# Designing a nanobody against a KTSC domain-containing protein

Our target was a KTSC domain-containing protein from Bacillota.

Target sequence: MNIVHLEPEEFVNQAFKTSSKITSRIYIVDGKAAVMVYLCQDKNNLYYMDRAQTTKEKQYEIDHMDFYELHAQLYRKIALDQKMREHIN

Starting nanobody, numbered sequentially along the chain: QVQLVETGGGLVQAGGSLRLSCAASGNIDRIEIMGWFRQAPGKQRELVAAIFSSGLTYYADSVKGRFTISRDNTKGSVYLQMNSLKPEDTAVYYCAALGEVNGSLDYQYWGRGTQVTVSS

The predicted pose of the binder on its target:
Amino acid sequence: MNIVHLEPEEFVNQAFKTSSKITSRIYIVDGKAAVMVYLCQDKNNLYYMDRAQTTKEKQYEIDHMDFYELHAQLYRKIALDQKMREHIN
Amino acid sequence: QVQLVETGGGLVQAGGSLRLSCAASGNIDRIEIMGWFRQAPGKQRELVAAIFSSGLTYYADSVKGRFTISRDNTKGSVYLQMNSLKPEDTAVYYCAALGEVNGSLDYQYWGRGTQVTVSS
Repeated sequence: MNIVHLEPEEFVNQAFKTSSKITSRIYIVDGKAAVMVYLCQDKNNLYYMDRAQTTKEKQYEIDHMDFYELHAQLYRKIALDQKMREHIN
Repeated sequence: QVQLVETGGGLVQAGGSLRLSCAASGNIDRIEIMGWFRQAPGKQRELVAAIFSSGLTYYADSVKGRFTISRDNTKGSVYLQMNSLKPEDTAVYYCAALGEVNGSLDYQYWGRGTQVTVSS
């Protein structure tokens, strides 16, 4: 199953298109920054959009991370969670 | 069954304002997203605005700065304040939600729509 990052508009349209249940998770990135992730899926893809947790300090930390490093960590964390869910189920 | 019910549509002059409201006819235990779509005659339905359970909002570029989505957390109602209306905003506006309802397999809910007509 492919993991796909979507911007907010794309994510909302995708979620309504697929009628899939939306879940949310919080990941600690770089050992210190909490990032909220919304997820929905279809047959082939797991879609996510990221949103920083709401505090000013946490938003500042995420704003100063490299975009590719942030999403590399998010991809690994999302993929691990998905593998664990499929294994248990 | 849960149904969404829109109110507040009507006829308004260009430059005017309208406030749309959307209420659920039953209990939605957890609403993840609520939003407004619109469809003009001969066009595809498009997303106008959305609000997430976290409070995150989204607006289509065509309405940014003119429309505001909000919700009443105690009632689960959602509102669309539409200011500086233009004739191109003329459409049927649909409320939509993604959320869980106890005892239901459905996750997606739509209203029947309310007509908004902006005259020049």

Every structure and every change in binding here came from a computer's assessment of predicted interfaces, and none was measured.

## 1. Positions 50, 52 and 98

We began with p.Ala50Ser, p.Phe52Leu and p.Leu98Ile in the nanobody, and predicted affinity was far lower. In CDR2, Ala50 had touched target Val12, and Phe52 had nestled among target Phe11, Val12, Tyr38 and Met49. Leu98, in CDR3, had met target Ala15, Phe16 and Ile22. The variant could not be placed reliably, perhaps because so much hydrophobic contact was disturbed at once.

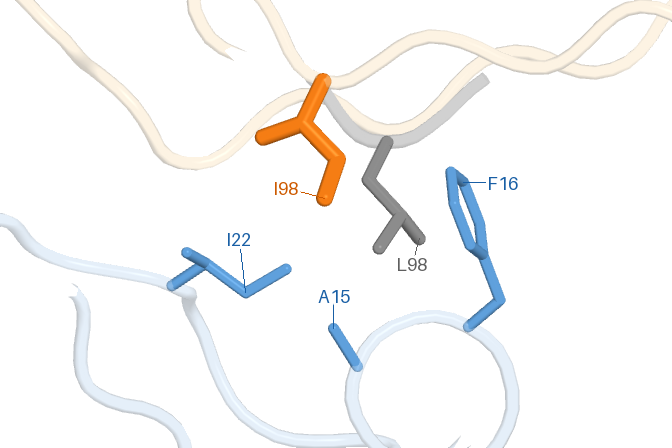
Here is p.Leu98Ile near target Ala15, Phe16 and Ile22, with the old side chain gray, the new one orange and target residues blue. The close-ups each come from a single predicted structure, whose polar contacts are dashed; the text counts only contacts that most of the models share.

## 2. Positions 33, 97, 107 and 108

Next came p.Ile33Met, p.Ala97Pro, p.Tyr107Met and p.Gln108Arg, a large predicted loss. Ile33, in CDR1, had rested against target Val12 and Ile22, while Ala97 only grazed target Phe16. Tyr107 and Gln108 had hydrogen-bonded to the target backbone at Ile22 and Phe16, respectively. Methionine lacks tyrosine's hydroxyl, but without a trustworthy structure the cause stayed open.

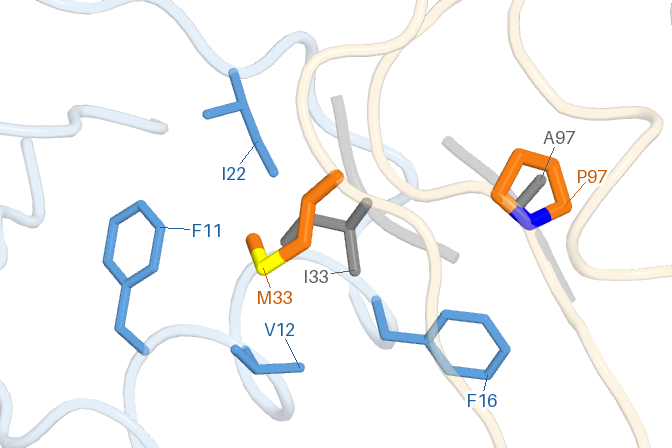
These are p.Ile33Met and p.Ala97Pro, with target Phe11, Val12, Phe16 and Ile22.

## 3. Positions 56 and 58

With p.Leu56Tyr and p.Tyr58Phe, the modelled interface improved. Leu56 had reached only target Arg51, whereas tyrosine also covered target Pro8 and Met49. Phe58 still touched target Glu9, but gave up the hydrogen bond to it and the contact with target Pro8. The broader ring at 56 plausibly outweighed those losses, and both substitutions entered the baseline, our best design so far.

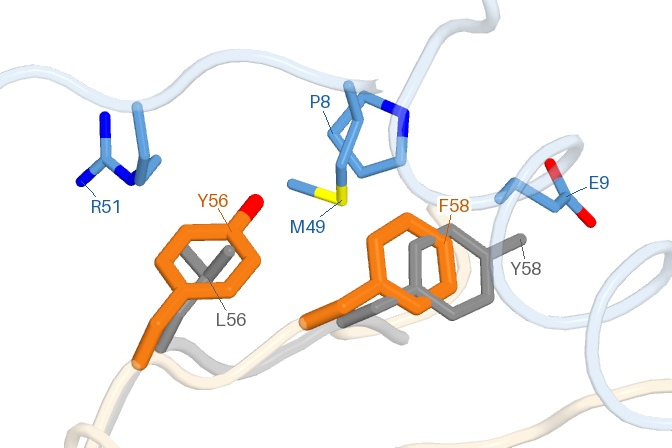
We see p.Leu56Tyr and p.Tyr58Phe beside target Pro8, Glu9, Met49 and Arg51.

## 4. Positions 52, 56 and 58

The combination p.Phe52Met, p.Tyr56Val and p.Phe58Leu was predicted to bind worse than that baseline. Met52 lost target Val12, and Val56 kept only target Arg51. Leu58 added target Pro8 and Val12, but apparently that did not compensate for stripping CDR2 of its rings.

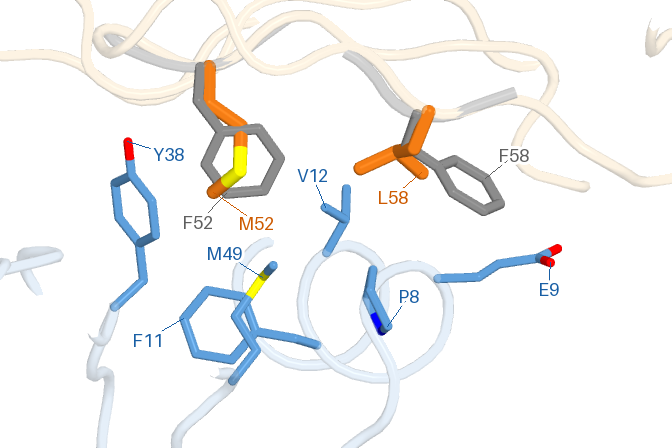
This view shows p.Phe52Met and p.Phe58Leu with target Pro8, Glu9, Phe11, Val12, Tyr38 and Met49.

## 5. Positions 56, 97 and 107

For p.Tyr56Pro, p.Ala97Pro and p.Tyr107Phe, the predicted effect was strongly negative, and no dependable complex emerged. Proline restricts the backbone and could hardly span target Pro8, Met49 and Arg51 as Tyr56 had. Phe107 also lacked a hydroxyl to offer the backbone of target Ile22. Either could have mattered.

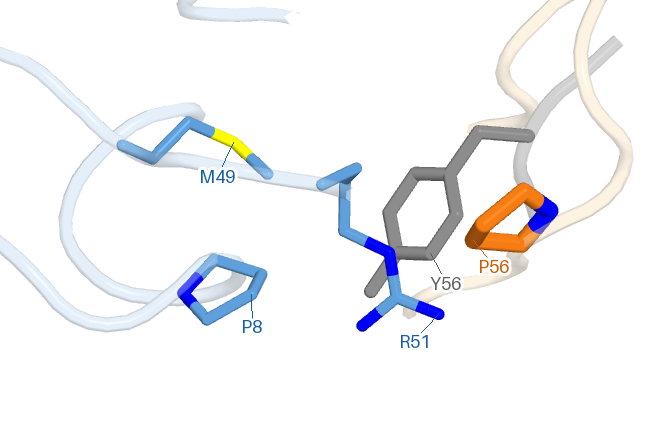
Here p.Tyr56Pro appears with target Pro8, Met49 and Arg51.

## 6. Positions 58, 100 and 108

Predicted affinity was lower with p.Phe58Leu, p.Glu100Pro and p.Gln108Asp. Leu58 added target Pro8, but Pro100 lost glutamate's salt bridge to target Lys21. Asp108 bonded to target Ser19 and let go of target Phe16, plausibly because a carboxylate cannot donate a hydrogen bond to a backbone carbonyl. Tyr107's bond to target Ile22 disappeared too.

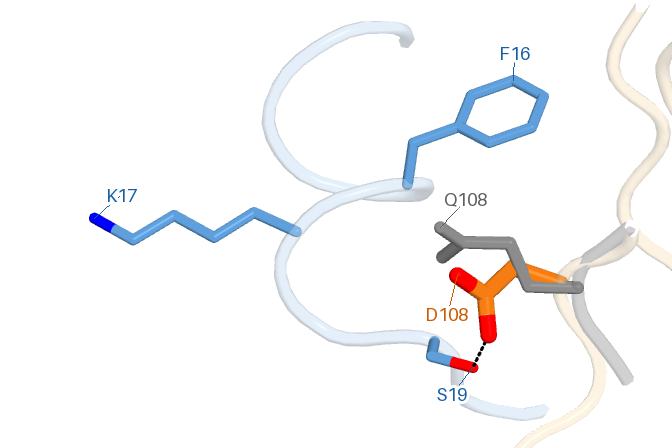
This is p.Gln108Asp next to target Phe16, Lys17 and Ser19.

## 7. Positions 58 and 98

The pair p.Phe58Ile and p.Leu98Phe brought a predicted loss. Ile58 added target Pro8 and Val12, and Phe98 kept leucine's partners, so the direct contacts did not explain it. Elsewhere, binder Ser54 lost its hydrogen bond to target Tyr38, the salt bridge to target Lys21 broke, and binder Asp61 approached the similarly charged target Glu9. Those shifts may have outweighed a new bond from binder Glu32 to target Ser24.

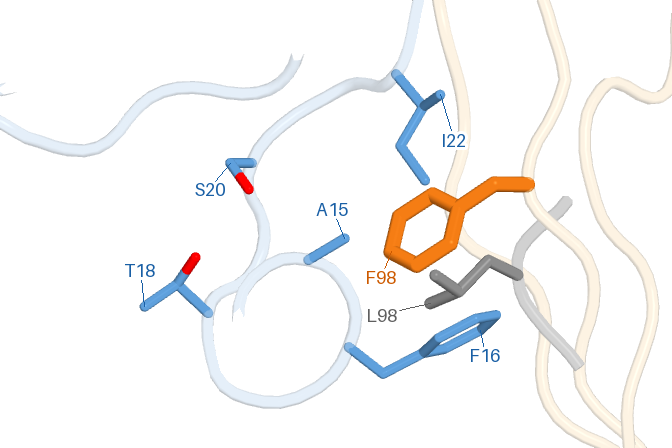
We see p.Leu98Phe among target Ala15, Phe16, Thr18, Ser20 and Ile22.

## 8. Positions 98 and 108

After p.Leu98Pro and p.Gln108Arg, the modelled interface deteriorated sharply. Both original residues had touched target Phe16, and the variant's placement was uncertain. A rigid proline and a long, charged arginine may have fitted poorly around that residue.

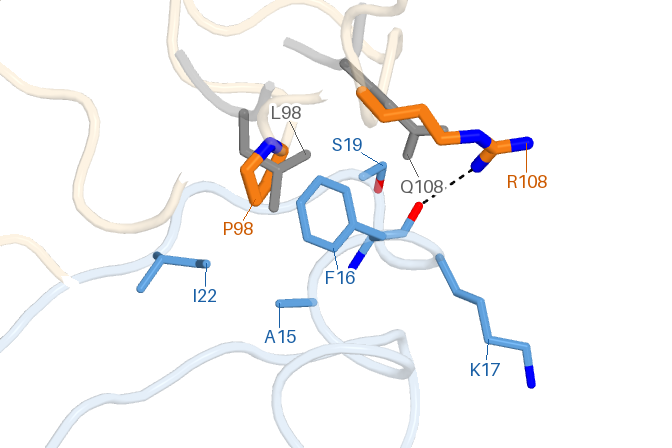
These are p.Leu98Pro and p.Gln108Arg, with target Ala15, Phe16, Lys17, Ser19 and Ile22.

## 9. Positions 58, 96 and 107

The variant with p.Phe58Tyr, p.Ala96Asn and p.Tyr107Ile was predicted to bind far worse. No reliable structure resulted. Tyr58 merely restored the starting residue, so suspicion fell on the others: Asn96 put a larger, polar group where alanine had met target Phe16, and Ile107 could not reproduce tyrosine's hydrogen bond.

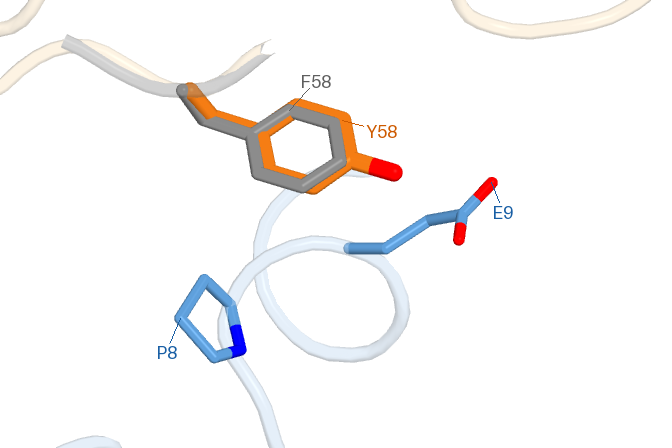
Here p.Phe58Tyr is laid onto the earlier design's pose, beside target Pro8 and Glu9.

## 10. Positions 96 and 107

Combining p.Ala96Leu with p.Tyr107Ile gave a large predicted loss, again without a credible arrangement. Leucine, like asparagine, may have been too big beside target Phe16. But Ile107 was present in both steps, so size at 96 was never tested on its own.

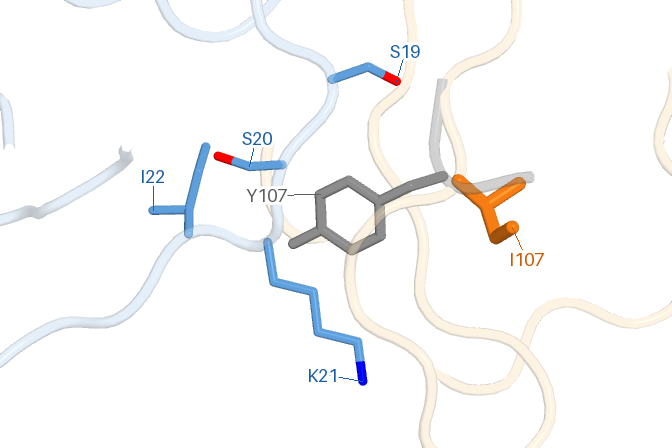
Here p.Tyr107Ile is laid onto the earlier design's pose, near target Ser19, Ser20, Lys21 and Ile22.

## 11. Positions 52, 54, 100 and 107

With p.Phe52Tyr, p.Ser54Tyr, p.Glu100Asp and p.Tyr107Arg, predicted affinity was much lower. The complex was too uncertain to read. Tyrosine may have crowded the spot where little Ser54 had bonded to target Tyr38, and Arg107 brought positive charge to a position that had touched target Lys21.

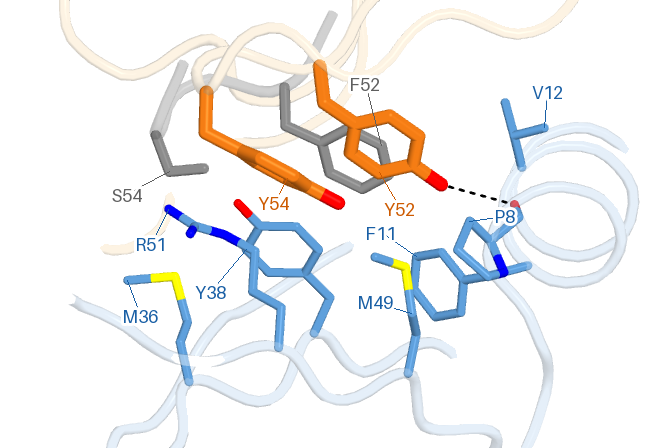
This view shows p.Phe52Tyr and p.Ser54Tyr with target Pro8, Phe11, Val12, Met36, Tyr38, Met49 and Arg51.

## 12. Positions 56, 58 and 108

The substitutions p.Tyr56Leu, p.Phe58Leu and p.Gln108Glu had a strongly negative predicted effect. Leu56 retreated to target Arg51 alone, although Leu58 added target Pro8 and Val12. Glu108 bonded to target Ser19 and still touched target Phe16, but lost the bond to its backbone, consistent with replacing an amide donor by a carboxylate.

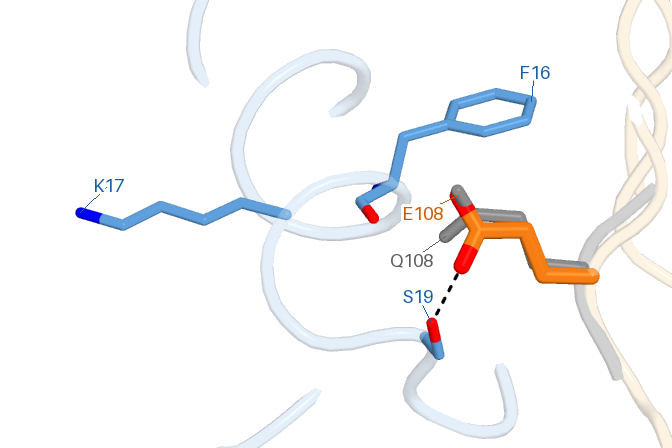
We see p.Gln108Glu beside target Phe16, Lys17 and Ser19.

## 13. Positions 54 and 58

Under p.Ser54Asn and p.Phe58Lys, the modelled interface deteriorated greatly. Yet Asn54 kept a bond to target Tyr38, touched target Met36 and bonded to the backbone of target Ala52, while Lys58 met target Pro8 and Glu9 without a salt bridge. The cost may have lain in CDR3, where Glu100 lost its salt bridge and Tyr107 lost target Lys21 and Ile22.

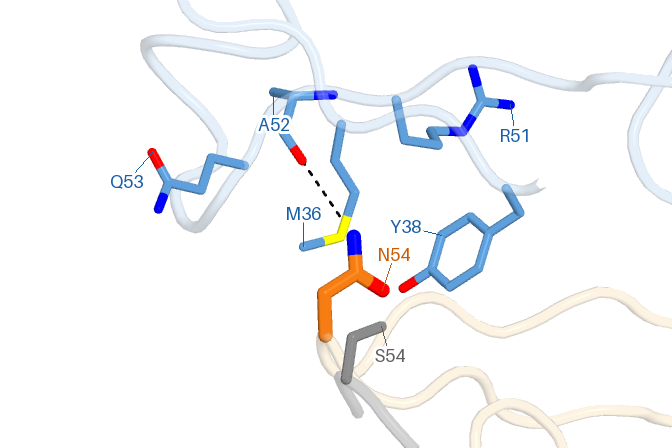
This is p.Ser54Asn among target Met36, Tyr38, Arg51, Ala52 and Gln53.

## 14. Positions 56, 98 and 100

We then saw p.Tyr56Ala, p.Leu98Val and p.Glu100Asp, a large predicted loss. Each shortened a contacting side chain: at 56 against target Met49 and Arg51, at 98 against target Phe16, and at 100 against target Lys21. With no reliable placement, their effects could not be separated.

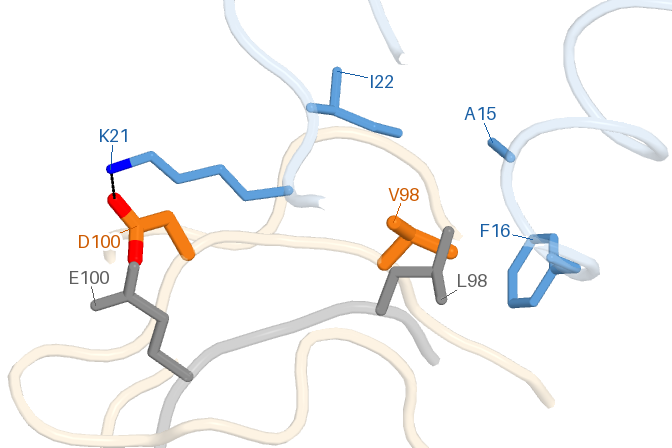
These are p.Leu98Val and p.Glu100Asp, with target Ala15, Phe16, Lys21 and Ile22.

## 15. Positions 32, 106 and 108

The set p.Glu32Asp, p.Asp106Phe and p.Gln108Asn was predicted to bind better and became the baseline. Asp32 added a hydrogen bond to the backbone of target Ile22. Phe106 lay against target Ser20 and Lys21, where aspartate had made no steady contact. Asn108 held the backbone bond to target Phe16 and added one to target Ser19. Together these apparently outweighed the loss of Glu100's salt bridge and Tyr107's contact with target Lys21.

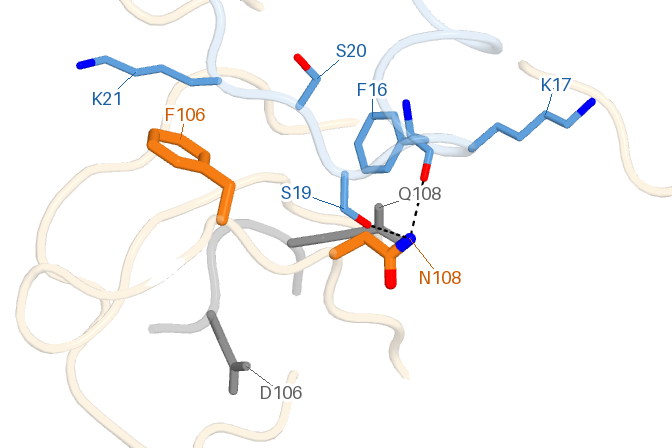
Here are p.Gln108Asn and p.Asp106Phe near target Phe16, Lys17, Ser19, Ser20 and Lys21.

## 16. Positions 56, 58 and 108

For p.Tyr56Gly, p.Phe58Tyr and p.Asn108Asp, predicted affinity was lower. Glycine, having no side chain, surrendered target Met49 and Arg51, while Tyr58 kept the same partners as phenylalanine. Asp108 retained target Ser19 but lost target Phe16, echoing step 6. Binder Ala50 and Phe52 also slipped off target Val12.

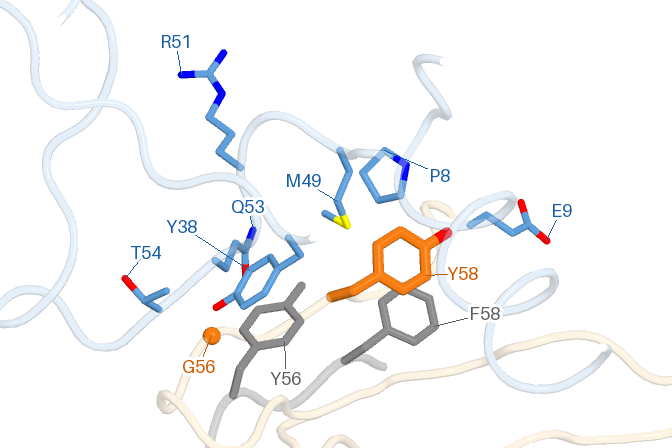
We see p.Tyr56Gly and p.Phe58Tyr with target Pro8, Glu9, Tyr38, Met49, Arg51, Gln53 and Thr54.

## 17. Positions 29, 98, 100 and 108

Together, p.Asp29Ser, p.Leu98Val, p.Glu100Ser and p.Asn108Ser produced a predicted gain, and all were carried forward. Positions 29 and 100 had no steady contact before or after. Val98 kept target Phe16 and Ser19 but released Ala15 and Ile22. Ser108 preserved asparagine's bonds and added one from its own backbone to target Ser19. Smaller side chains may have let CDR3 settle closer, and Val98 was evidently tolerable here, despite step 14.

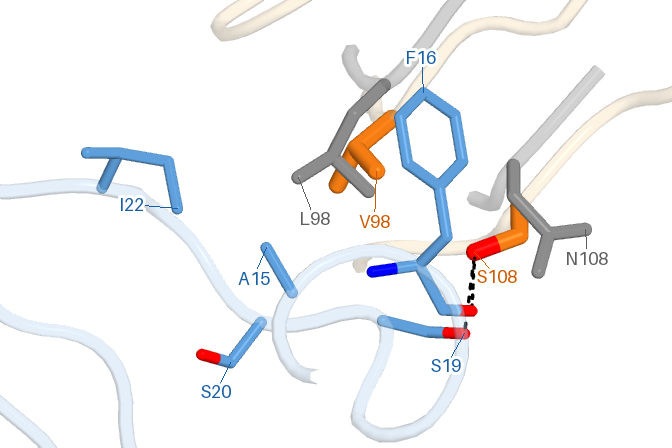
This view shows p.Leu98Val and p.Asn108Ser with target Ala15, Phe16, Ser19, Ser20 and Ile22.

## 18. Positions 56 and 107

With p.Tyr56Asn and p.Tyr107Thr, predicted affinity was about level, and the baseline stayed. Asn56 exchanged contact with target Met49 and Arg51 for a hydrogen bond to target Tyr38. Tyr107 had by now only brushed target Ser19, and Thr107 made a backbone-to-backbone bond there, while Ser108 lost its bond to target Phe16. Gains and losses seemed to cancel.

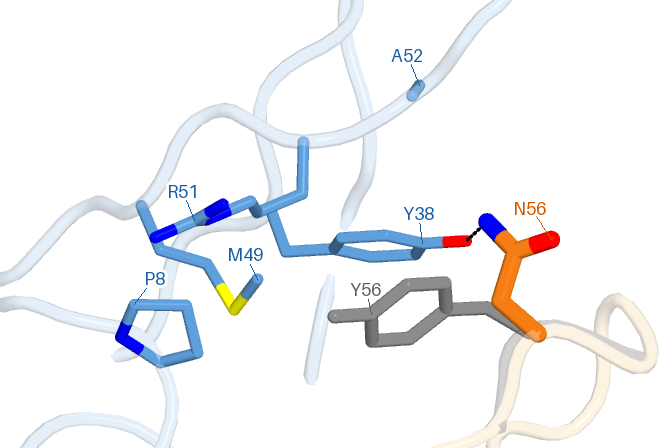
Here p.Tyr56Asn appears with target Pro8, Tyr38, Met49, Arg51 and Ala52.

## What the predictions favored

The best design came from step 17 and also carried the substitutions of steps 3 and 15. It was predicted to bind far better than the starting nanobody, with moderate confidence in its interface.

Final sequence: QVQLVETGGGLVQAGGSLRLSCAASGNISRIDIMGWFRQAPGKQRELVAAIFSSGYTFYADSVKGRFTISRDNTKGSVYLQMNSLKPEDTAVYYCAAVGSVNGSLFYSYWGRGTQVTVSS

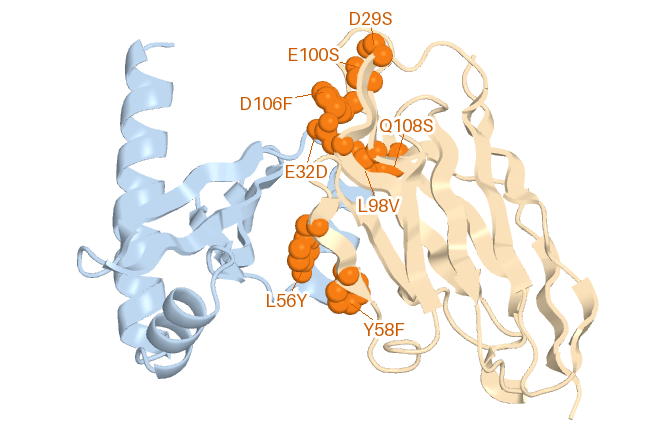
This is the whole final complex, target pale blue and binder pale orange, with side chains that differ from the start as orange spheres.

Because substitutions always came in groups, these preferences were inferences. The predictions favored hydrophobic cover for the target's helical face: binder Ile33, Phe37, Ala96, Val98 and Trp110 around Phe16, and binder Leu47, Ala50 and Phe52 around Val12. They favored rings at binder 52, 56 and 58, against target Phe11, Tyr38, Met49, Arg51, Pro8 and Glu9, with binder Ser54 bonding to target Tyr38. Asparagine at 56 held level when paired with Thr107.

Along the target's Ser19 to Ile22 loop, they favored binder Asp32 for backbone bonding, an aromatic residue at 106, and a small neutral hydrogen-bond donor at 108. The salt bridge from binder position 100 was dispensable in the later designs.

The choices to avoid, seen only in designs predicted to bind worse, were prolines at the tested positions, charge at 108, larger residues at 54 or 96, and replacing Tyr107 while it still bonded to the target's backbone.